Student: The target is an HNH endonuclease from Clostridium, possibly just one domain of it. Its sequence is: MLKCQICGKPADKHHIVYRSQGGVDFPLNFKYLCSEHHRGKSGPHKNRKLDLLYKVEMQQKLEKLLYKEFYTLDELVNLLQINKGMLKKLLKEYKLYKEGYRSFDVIYRLMGKKKYTEYMLQEYYDFIGNF

The starting design is a 70-residue minibinder: QSRLERMIERAERFFERNLEDWDGPEGGAAEQLELFREQMRRFLNSEDTEELIRYLREFAKKNLGIDLSQ

Computed backbone of the complex, before any changes:
């Protein structure tokens, strides 16, 4: 039984980058949350701060995992646990260099064609702190 | 540039960025942003900073699920 990472109650899978945002099925895009922490007022679907925090966390985990500038398709399959055919489809619009795919392009695509940085969190706190 | 003008400029950037592709608790973020912009024009004319702050807190709670008073 999956348990909520916040409170330990029975949970289901939340996609950190939503499918409607271009999100992909792979372990780093999953968080396990009960109904309240998933879809309730305490969850990313109804609290923008929490949604943003989870996305920045995912971006950082991907950057740590894919620390080299280039990765081959086979390396990406193993590191990300994404099926090879799916990765080819996801990355077909990005350049394949002789060294492999550029890690920036891979991360950008997996984040739904956006980059989430700690600057975005700082901007959030700066706005709140200036009221 | 007045304090109220700066607050409005900051609020416009903040809410536009945060509601760009995030539909919020009740949906209709694009429609809510249009209403927000209309209200900012009204506050520029009235120059009621305290009412602006109350409006921004309510707007943030409704559309982003956050409390600005914290």
């Amino acid at each position: 039984m999956l348990k909520c990472q916040i409170c330990g109650k029975p949970a289901d899978k939340h996609h950190i980058v939503y499918r409607s945002q271009g999100g992909v099925d792979f372990p780093l895009n999953f968080k396990y949350l009960c109904s309240e922490h998933h879809r309730g007022k305490s969850g990313p679907h109804k609290n923008r701060k929490l949604d943003l925090l989870y996305k920045v966390e995912m971006q950082q985990k991907l950057e740590k995992l894919l620390y080299k500038e280039f990765y081959t398709l086979d390396e990406l399959v193993n590191l990300l646990q994404i099926n090879k055919g799916m990765l080819k489809k996801l990355l077909k619009e990005y350049k394949l260099y002789k060294e492999g795919y550029r890690s920036f392009d891979v991360i950008y695509r997996l984040m739904g064609k956006k980059k989430y940085t700690e600057y975005m969190l700082q901007e959030y706190y700066d706005f709140i702190g200036n009221f | 540039q007045s304090r109220l003008e700066r607050m409005i400029e900051r609020a416009e950037r903040f809410f536009e960025r945060n509601l760009e592709d995030w539909d919020g608790p009740e949906g209709g973020a694009a429609e809510q942003l249009e209403l927000f912009r209309e209200q900012m024009r009204r506050f520029l004319n009235s120059e009621d900073t305290e009412e602006l702050i109350r409006y921004l807190r309510e707007f943030a709670k409704k559309n982003l699920g956050i409390d600005l008073s914290q």

Where does it sit on the target?

Tutor: It spans two patches: a target loop running into a helix, from P44 to R48, and a largely hydrophobic surface formed by the target's Y124, F127, I128 and F131. All structures and binding outcomes here are computed predictions, not measurements.

Student: Each candidate is made from the running best and compared with it. How does the starting design fare with F14V and L64Y?

Tutor: The pair is expected to hurt and is dropped. Binder F14 lies against target Y124 and F127, while binder L64 rests on target R48 and shares a backbone hydrogen bond with it. The candidate has no reliable pose. Valine may cover too little surface, or tyrosine may fit poorly, but their effects cannot be separated.

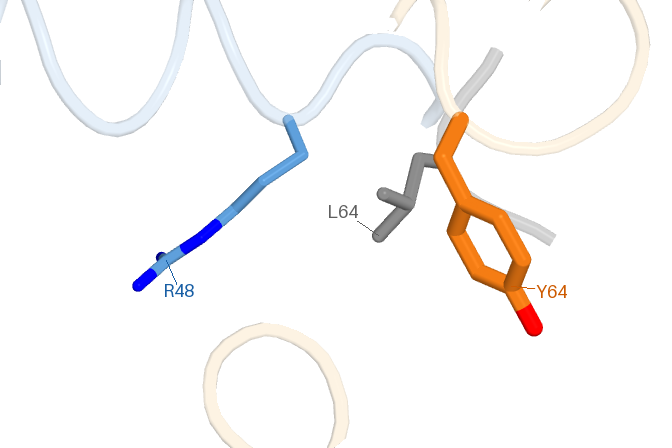
L64Y near target R48, overlaid on the earlier pose, with the old side chain gray, the new one orange and the target blue. Throughout, dashed lines are the polar contacts of just the one model drawn; the text counts only contacts that most of the models share.

Student: What about R17N with W22E?

Tutor: This candidate is inferior by the score, so the starting design stays. Binder R17, in helix 1, forms a salt bridge with target E123. The binder's loop residue W22 lies along target K46, N47 and R48 and hydrogen-bonds to the P44 backbone. The new contacts are uncertain, but losing either the charge or the broad ring could be costly.

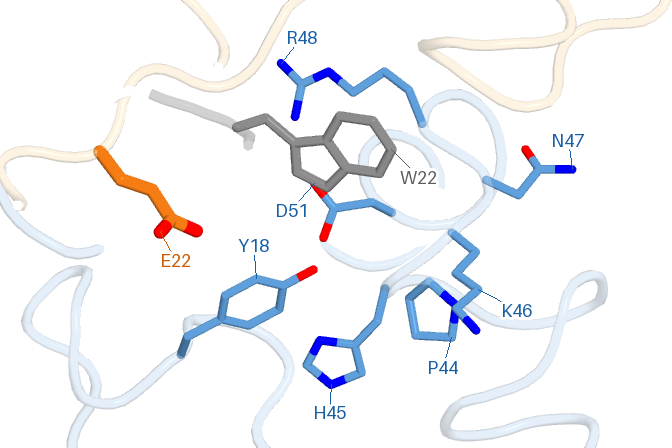
W22E overlaid on the earlier pose, with target Y18, P44 through R48, and D51.

Student: And I66E with S69A?

Tutor: They are predicted to boost binding greatly, and both enter the running best. In the binder's tail, I66 simply touches target Y124, whereas E66 also hydrogen-bonds to it and reaches target I128. Binder F14, W22 and L64 gain contacts too. Position 69 has no stable contact before or after, so glutamate seems the likelier contributor, though it is not tested alone here.

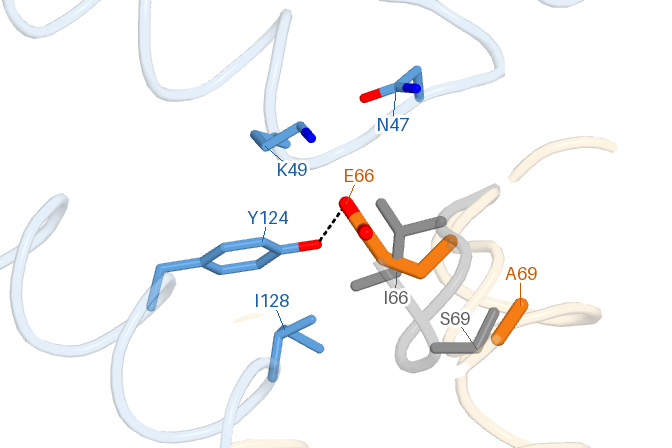
I66E and S69A, with target N47, K49, Y124 and I128.

Student: What happens with L64W and E66I?

Tutor: The combination is predicted to be severely damaging and is discarded. No dependable placement emerges. Isoleucine cannot make glutamate's side-chain hydrogen bond to target Y124, and tryptophan may crowd the space leucine occupies beside target R48 and Y124. Either could contribute.

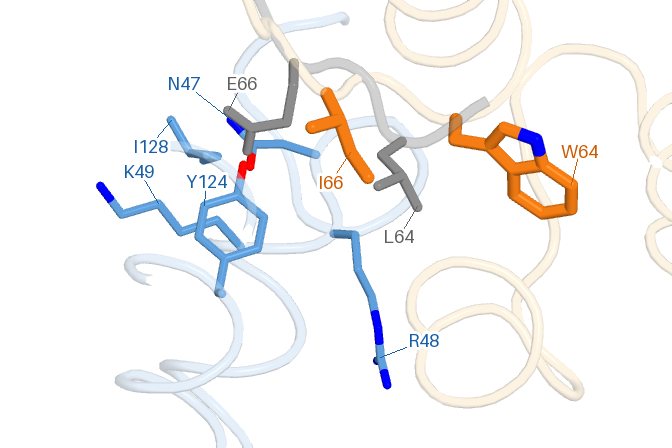
L64W and E66I, with target N47, R48, K49, Y124 and I128.

Student: How does A11S do?

Tutor: It is predicted to be tolerated, with essentially no change, and the running best stays as it is. Both alanine and serine touch target F127 from helix 1, which suggests that a small hydroxyl group fits there.

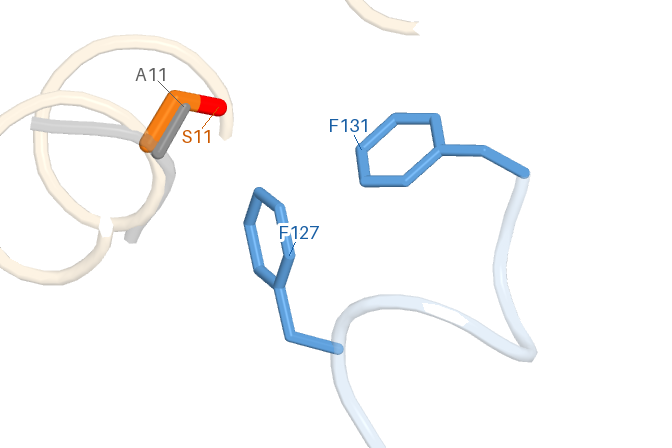
A11S beside target F127 and F131.

Student: What does L64R do?

Tutor: It is expected to diminish binding sharply and is not kept. Leucine in binder helix 3 nestles against target R48 and Y124, while the arginine version cannot be placed with confidence. A longer, positive side chain may be repelled by R48 and supply poorer hydrophobic contact.

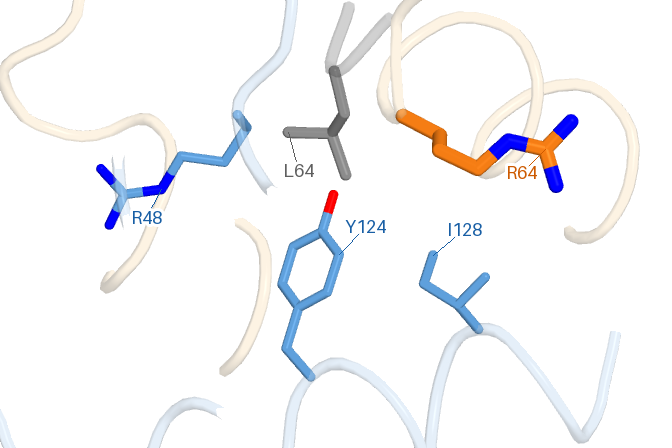
L64R overlaid on the earlier pose, with target R48, Y124 and I128.

Student: Suppose A11S comes with I53R?

Tutor: That is predicted to be advantageous, and both mutations carry forward. Position 11 still touches target F127, and R53 in helix 3 meets target F131 as isoleucine does. Since A11S alone is neutral, I53R probably supplies the gain, perhaps together with serine. The effect may be indirect: binder E66 gains a salt bridge to target K49 and binder L68 reaches F127, although binder F14 and L64 lose some packing.

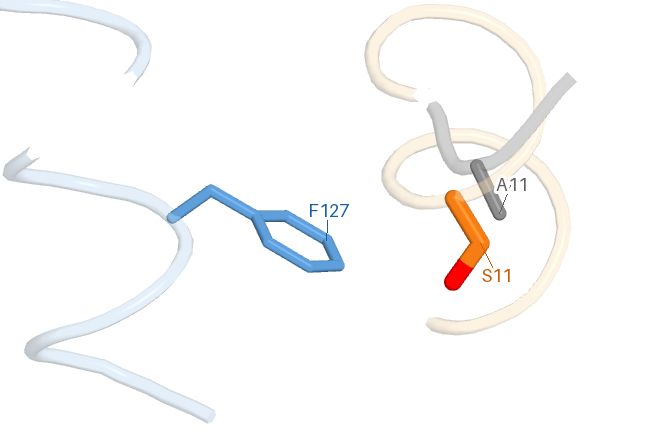
A11S beside target F127.

Student: How about D21Q and L68Y?

Tutor: They are inferior by the score and are left behind. At the end of helix 1, glutamine keeps a backbone hydrogen bond to target Q21 but loses aspartate's salt bridge to target K114, which binder E20 picks up. In the tail, tyrosine touches target I128 and bonds to its backbone, but gives up leucine's contacts with target F127 and F131. The new interactions apparently do not repay the losses.

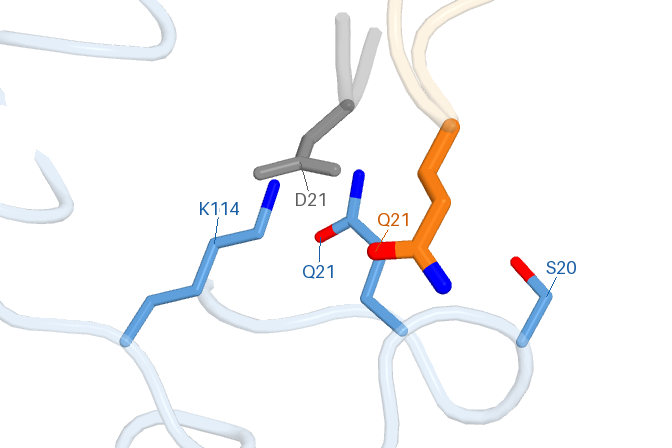
Binder D21Q, with target S20, Q21 and K114.

Student: What comes of R13M with R17E?

Tutor: They are expected to hurt, so neither stays. Position 13 holds no steady contact in either form. Binder R17 loses its salt bridge to target E123, and E17 only grazes target R48 and M120. Reversing the charge near an acidic residue is a plausible cause, though the pair does not isolate it.

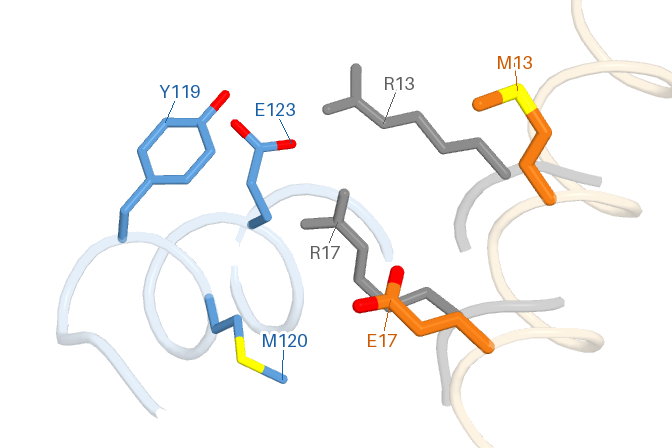
R17E and R13M, with target Y119, M120 and E123.

Student: And A69R?

Tutor: It is predicted to diminish binding, so alanine remains. A69 in the tail just brushes target F131, and arginine finds no lasting partner. Despite some new contacts elsewhere, binder E66 loses target K49 and binder L68 loses target F127, so the cost may come from a shifted tail.

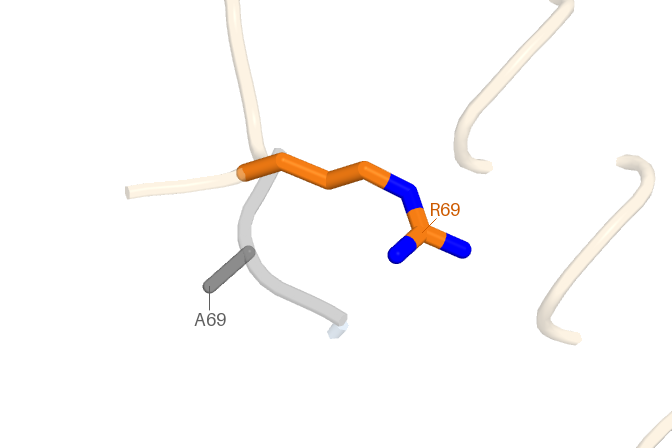
A69R, with no target residue close enough to be drawn.

Student: What is the outcome for F15V?

Tutor: It is predicted to be highly damaging and is set aside. Binder F15 reaches from helix 1 to target F127. Valine makes no stable target contact, and binder L68 also loses F127. The large ring probably helps organize this hydrophobic cluster, and valine is generally less suited to helices.

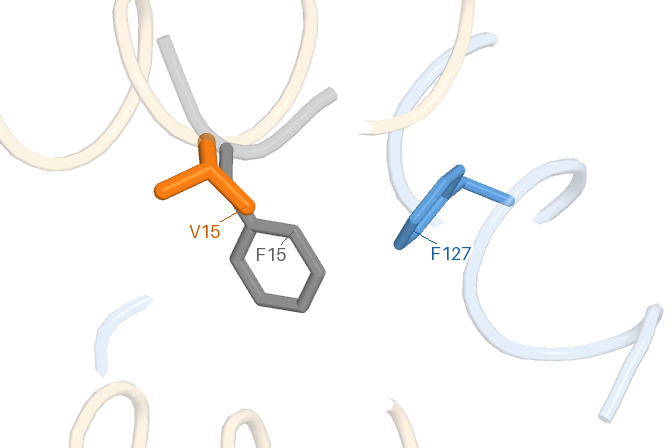
F15V beside target F127.

Student: How does E66M compare?

Tutor: It is inferior by the score, and glutamate stays. Methionine touches target Y124 and I128 and adds F127, but loses the K49 salt bridge and Y124 hydrogen bond. Binder W22 also loses its bond to target P44. Taken with the isoleucine results, this suggests that polar partnerships matter more here than extra hydrophobic contact.

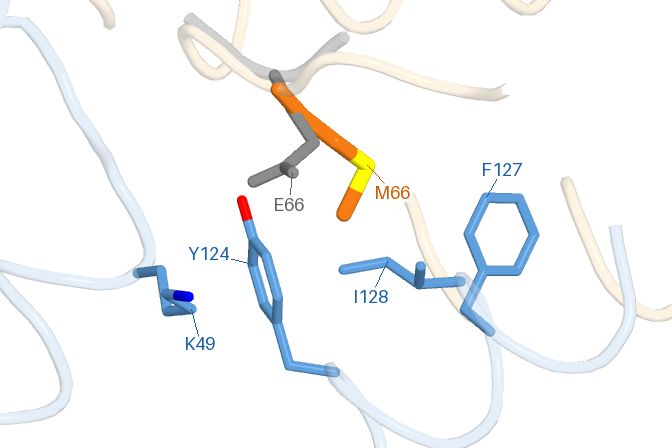
E66M, with target K49, Y124, F127 and I128.

Student: What about E26K?

Tutor: It is superior by the score and joins the running best. Neither residue at this binder loop position contacts the target steadily. Binder D21 settles against target R48 and Y116 but nears the like-charged target D51, while backbone hydrogen bonds from binder N18 and D21 disappear. These mixed changes do not clearly explain the gain.

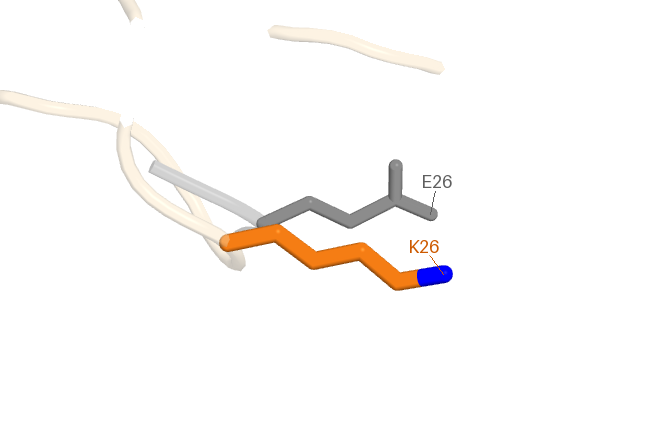
E26K, with no target residue near enough to show.

Student: What do D21W and E66W do together?

Tutor: They are expected to hurt badly and are dropped. Binder D21 has salt bridges to target R48 and K114 and a hydrogen bond to Y116, while binder E66 pairs with target K49 and Y124. The candidate has no trustworthy pose. Swapping both acids for bulky rings removes their charges and may add crowding, but neither mutation can be blamed alone.

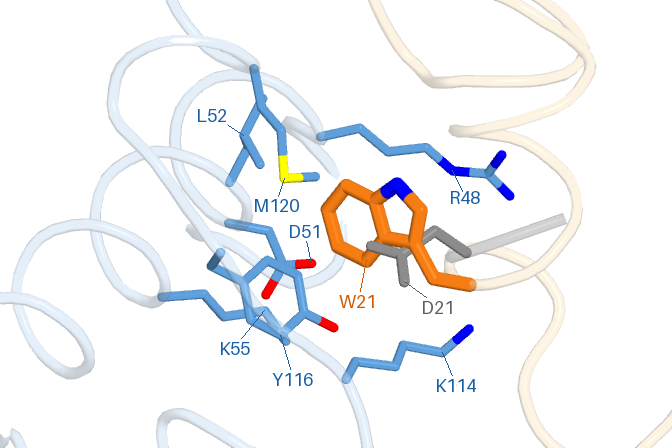
D21W among target residues including R48, D51, K114 and Y116.

Student: And F14L with L68F?

Tutor: That candidate is far inferior by the score and is not adopted. Binder L14 keeps target F127 but trades Y124 for E123. Binder F68 leaves leucine's place against target F127, I128 and F131 for Y124. Binder E66 also loses its salt bridge and hydrogen bond. Both swaps stay hydrophobic, so shape appears to matter as well.

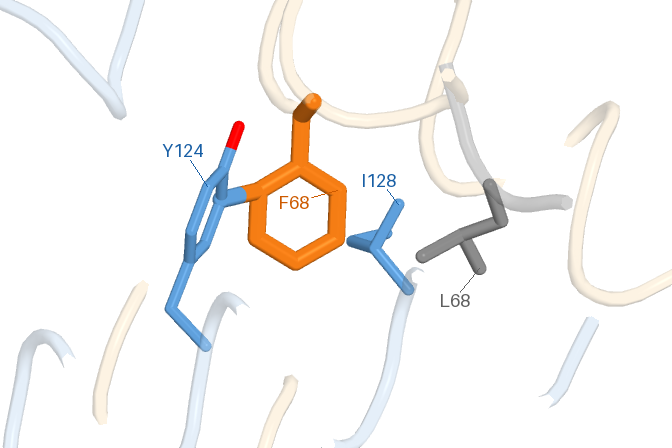
L68F near target Y124 and I128, with the old binder overlaid on the new pose.

Student: How do F14N and G65Q fare?

Tutor: They are predicted to diminish binding greatly, leaving the running best unchanged. Binder F14 covers target Y124 and F127, and binder G65 skims target K46 and N47. The candidate's placement is too uncertain to give new contacts. Asparagine may suit the aromatic patch poorly, or the turn after helix 3 may need glycine's flexibility.

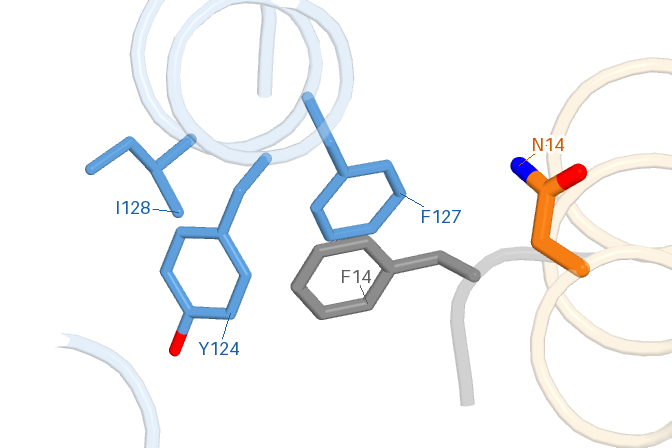
F14N overlaid on the earlier pose, with target Y124, F127 and I128.

Student: Which design is best overall?

Tutor: The one carrying A11S, E26K, I53R, I66E and S69A. It is far superior to the start by the score, and its interface is confidently predicted. Its sequence is: QSRLERMIERSERFFERNLEDWDGPKGGAAEQLELFREQMRRFLNSEDTEELRRYLREFAKKNLGEDLAQ

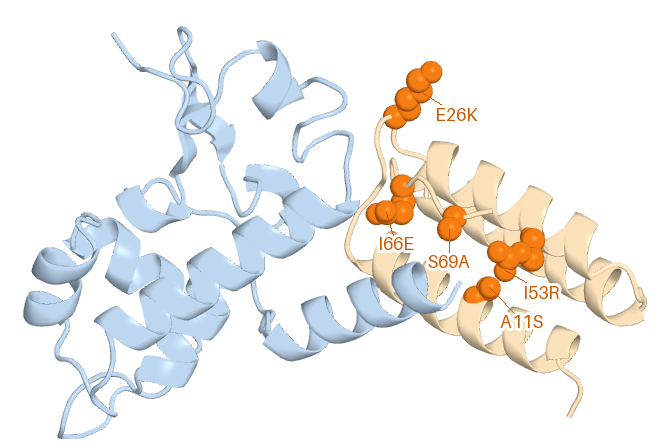
The final complex, with the target pale blue, the binder pale orange and side chains that differ from the start as orange spheres.

Student: So what does this target want from a binder?

Tutor: The predictions favor well-fitted hydrophobic side chains bordered by complementary charges. On the binder, that means phenylalanines at 14 and 15 and leucine at 68 around the target's F127 patch, leucine at 64 against target R48, and glutamate at 66 for target K49 and Y124. Single mutations support F15, L64 and E66, although F15 has no steady target contact in the final model and may act as a support.

Paired mutations give less direct backing to binder F14 and L68, to W22 along the target loop, to positive R17 opposite target E123, and to acidic D21 near target R48 and K114. The predictions also favor binder R53 and K26, and accept alanine or serine at 11. They argue against arginine at 64 or 69, shrinking the aromatic residues, enlarging the interface leucines, and trading salt bridges for hydrophobic bulk.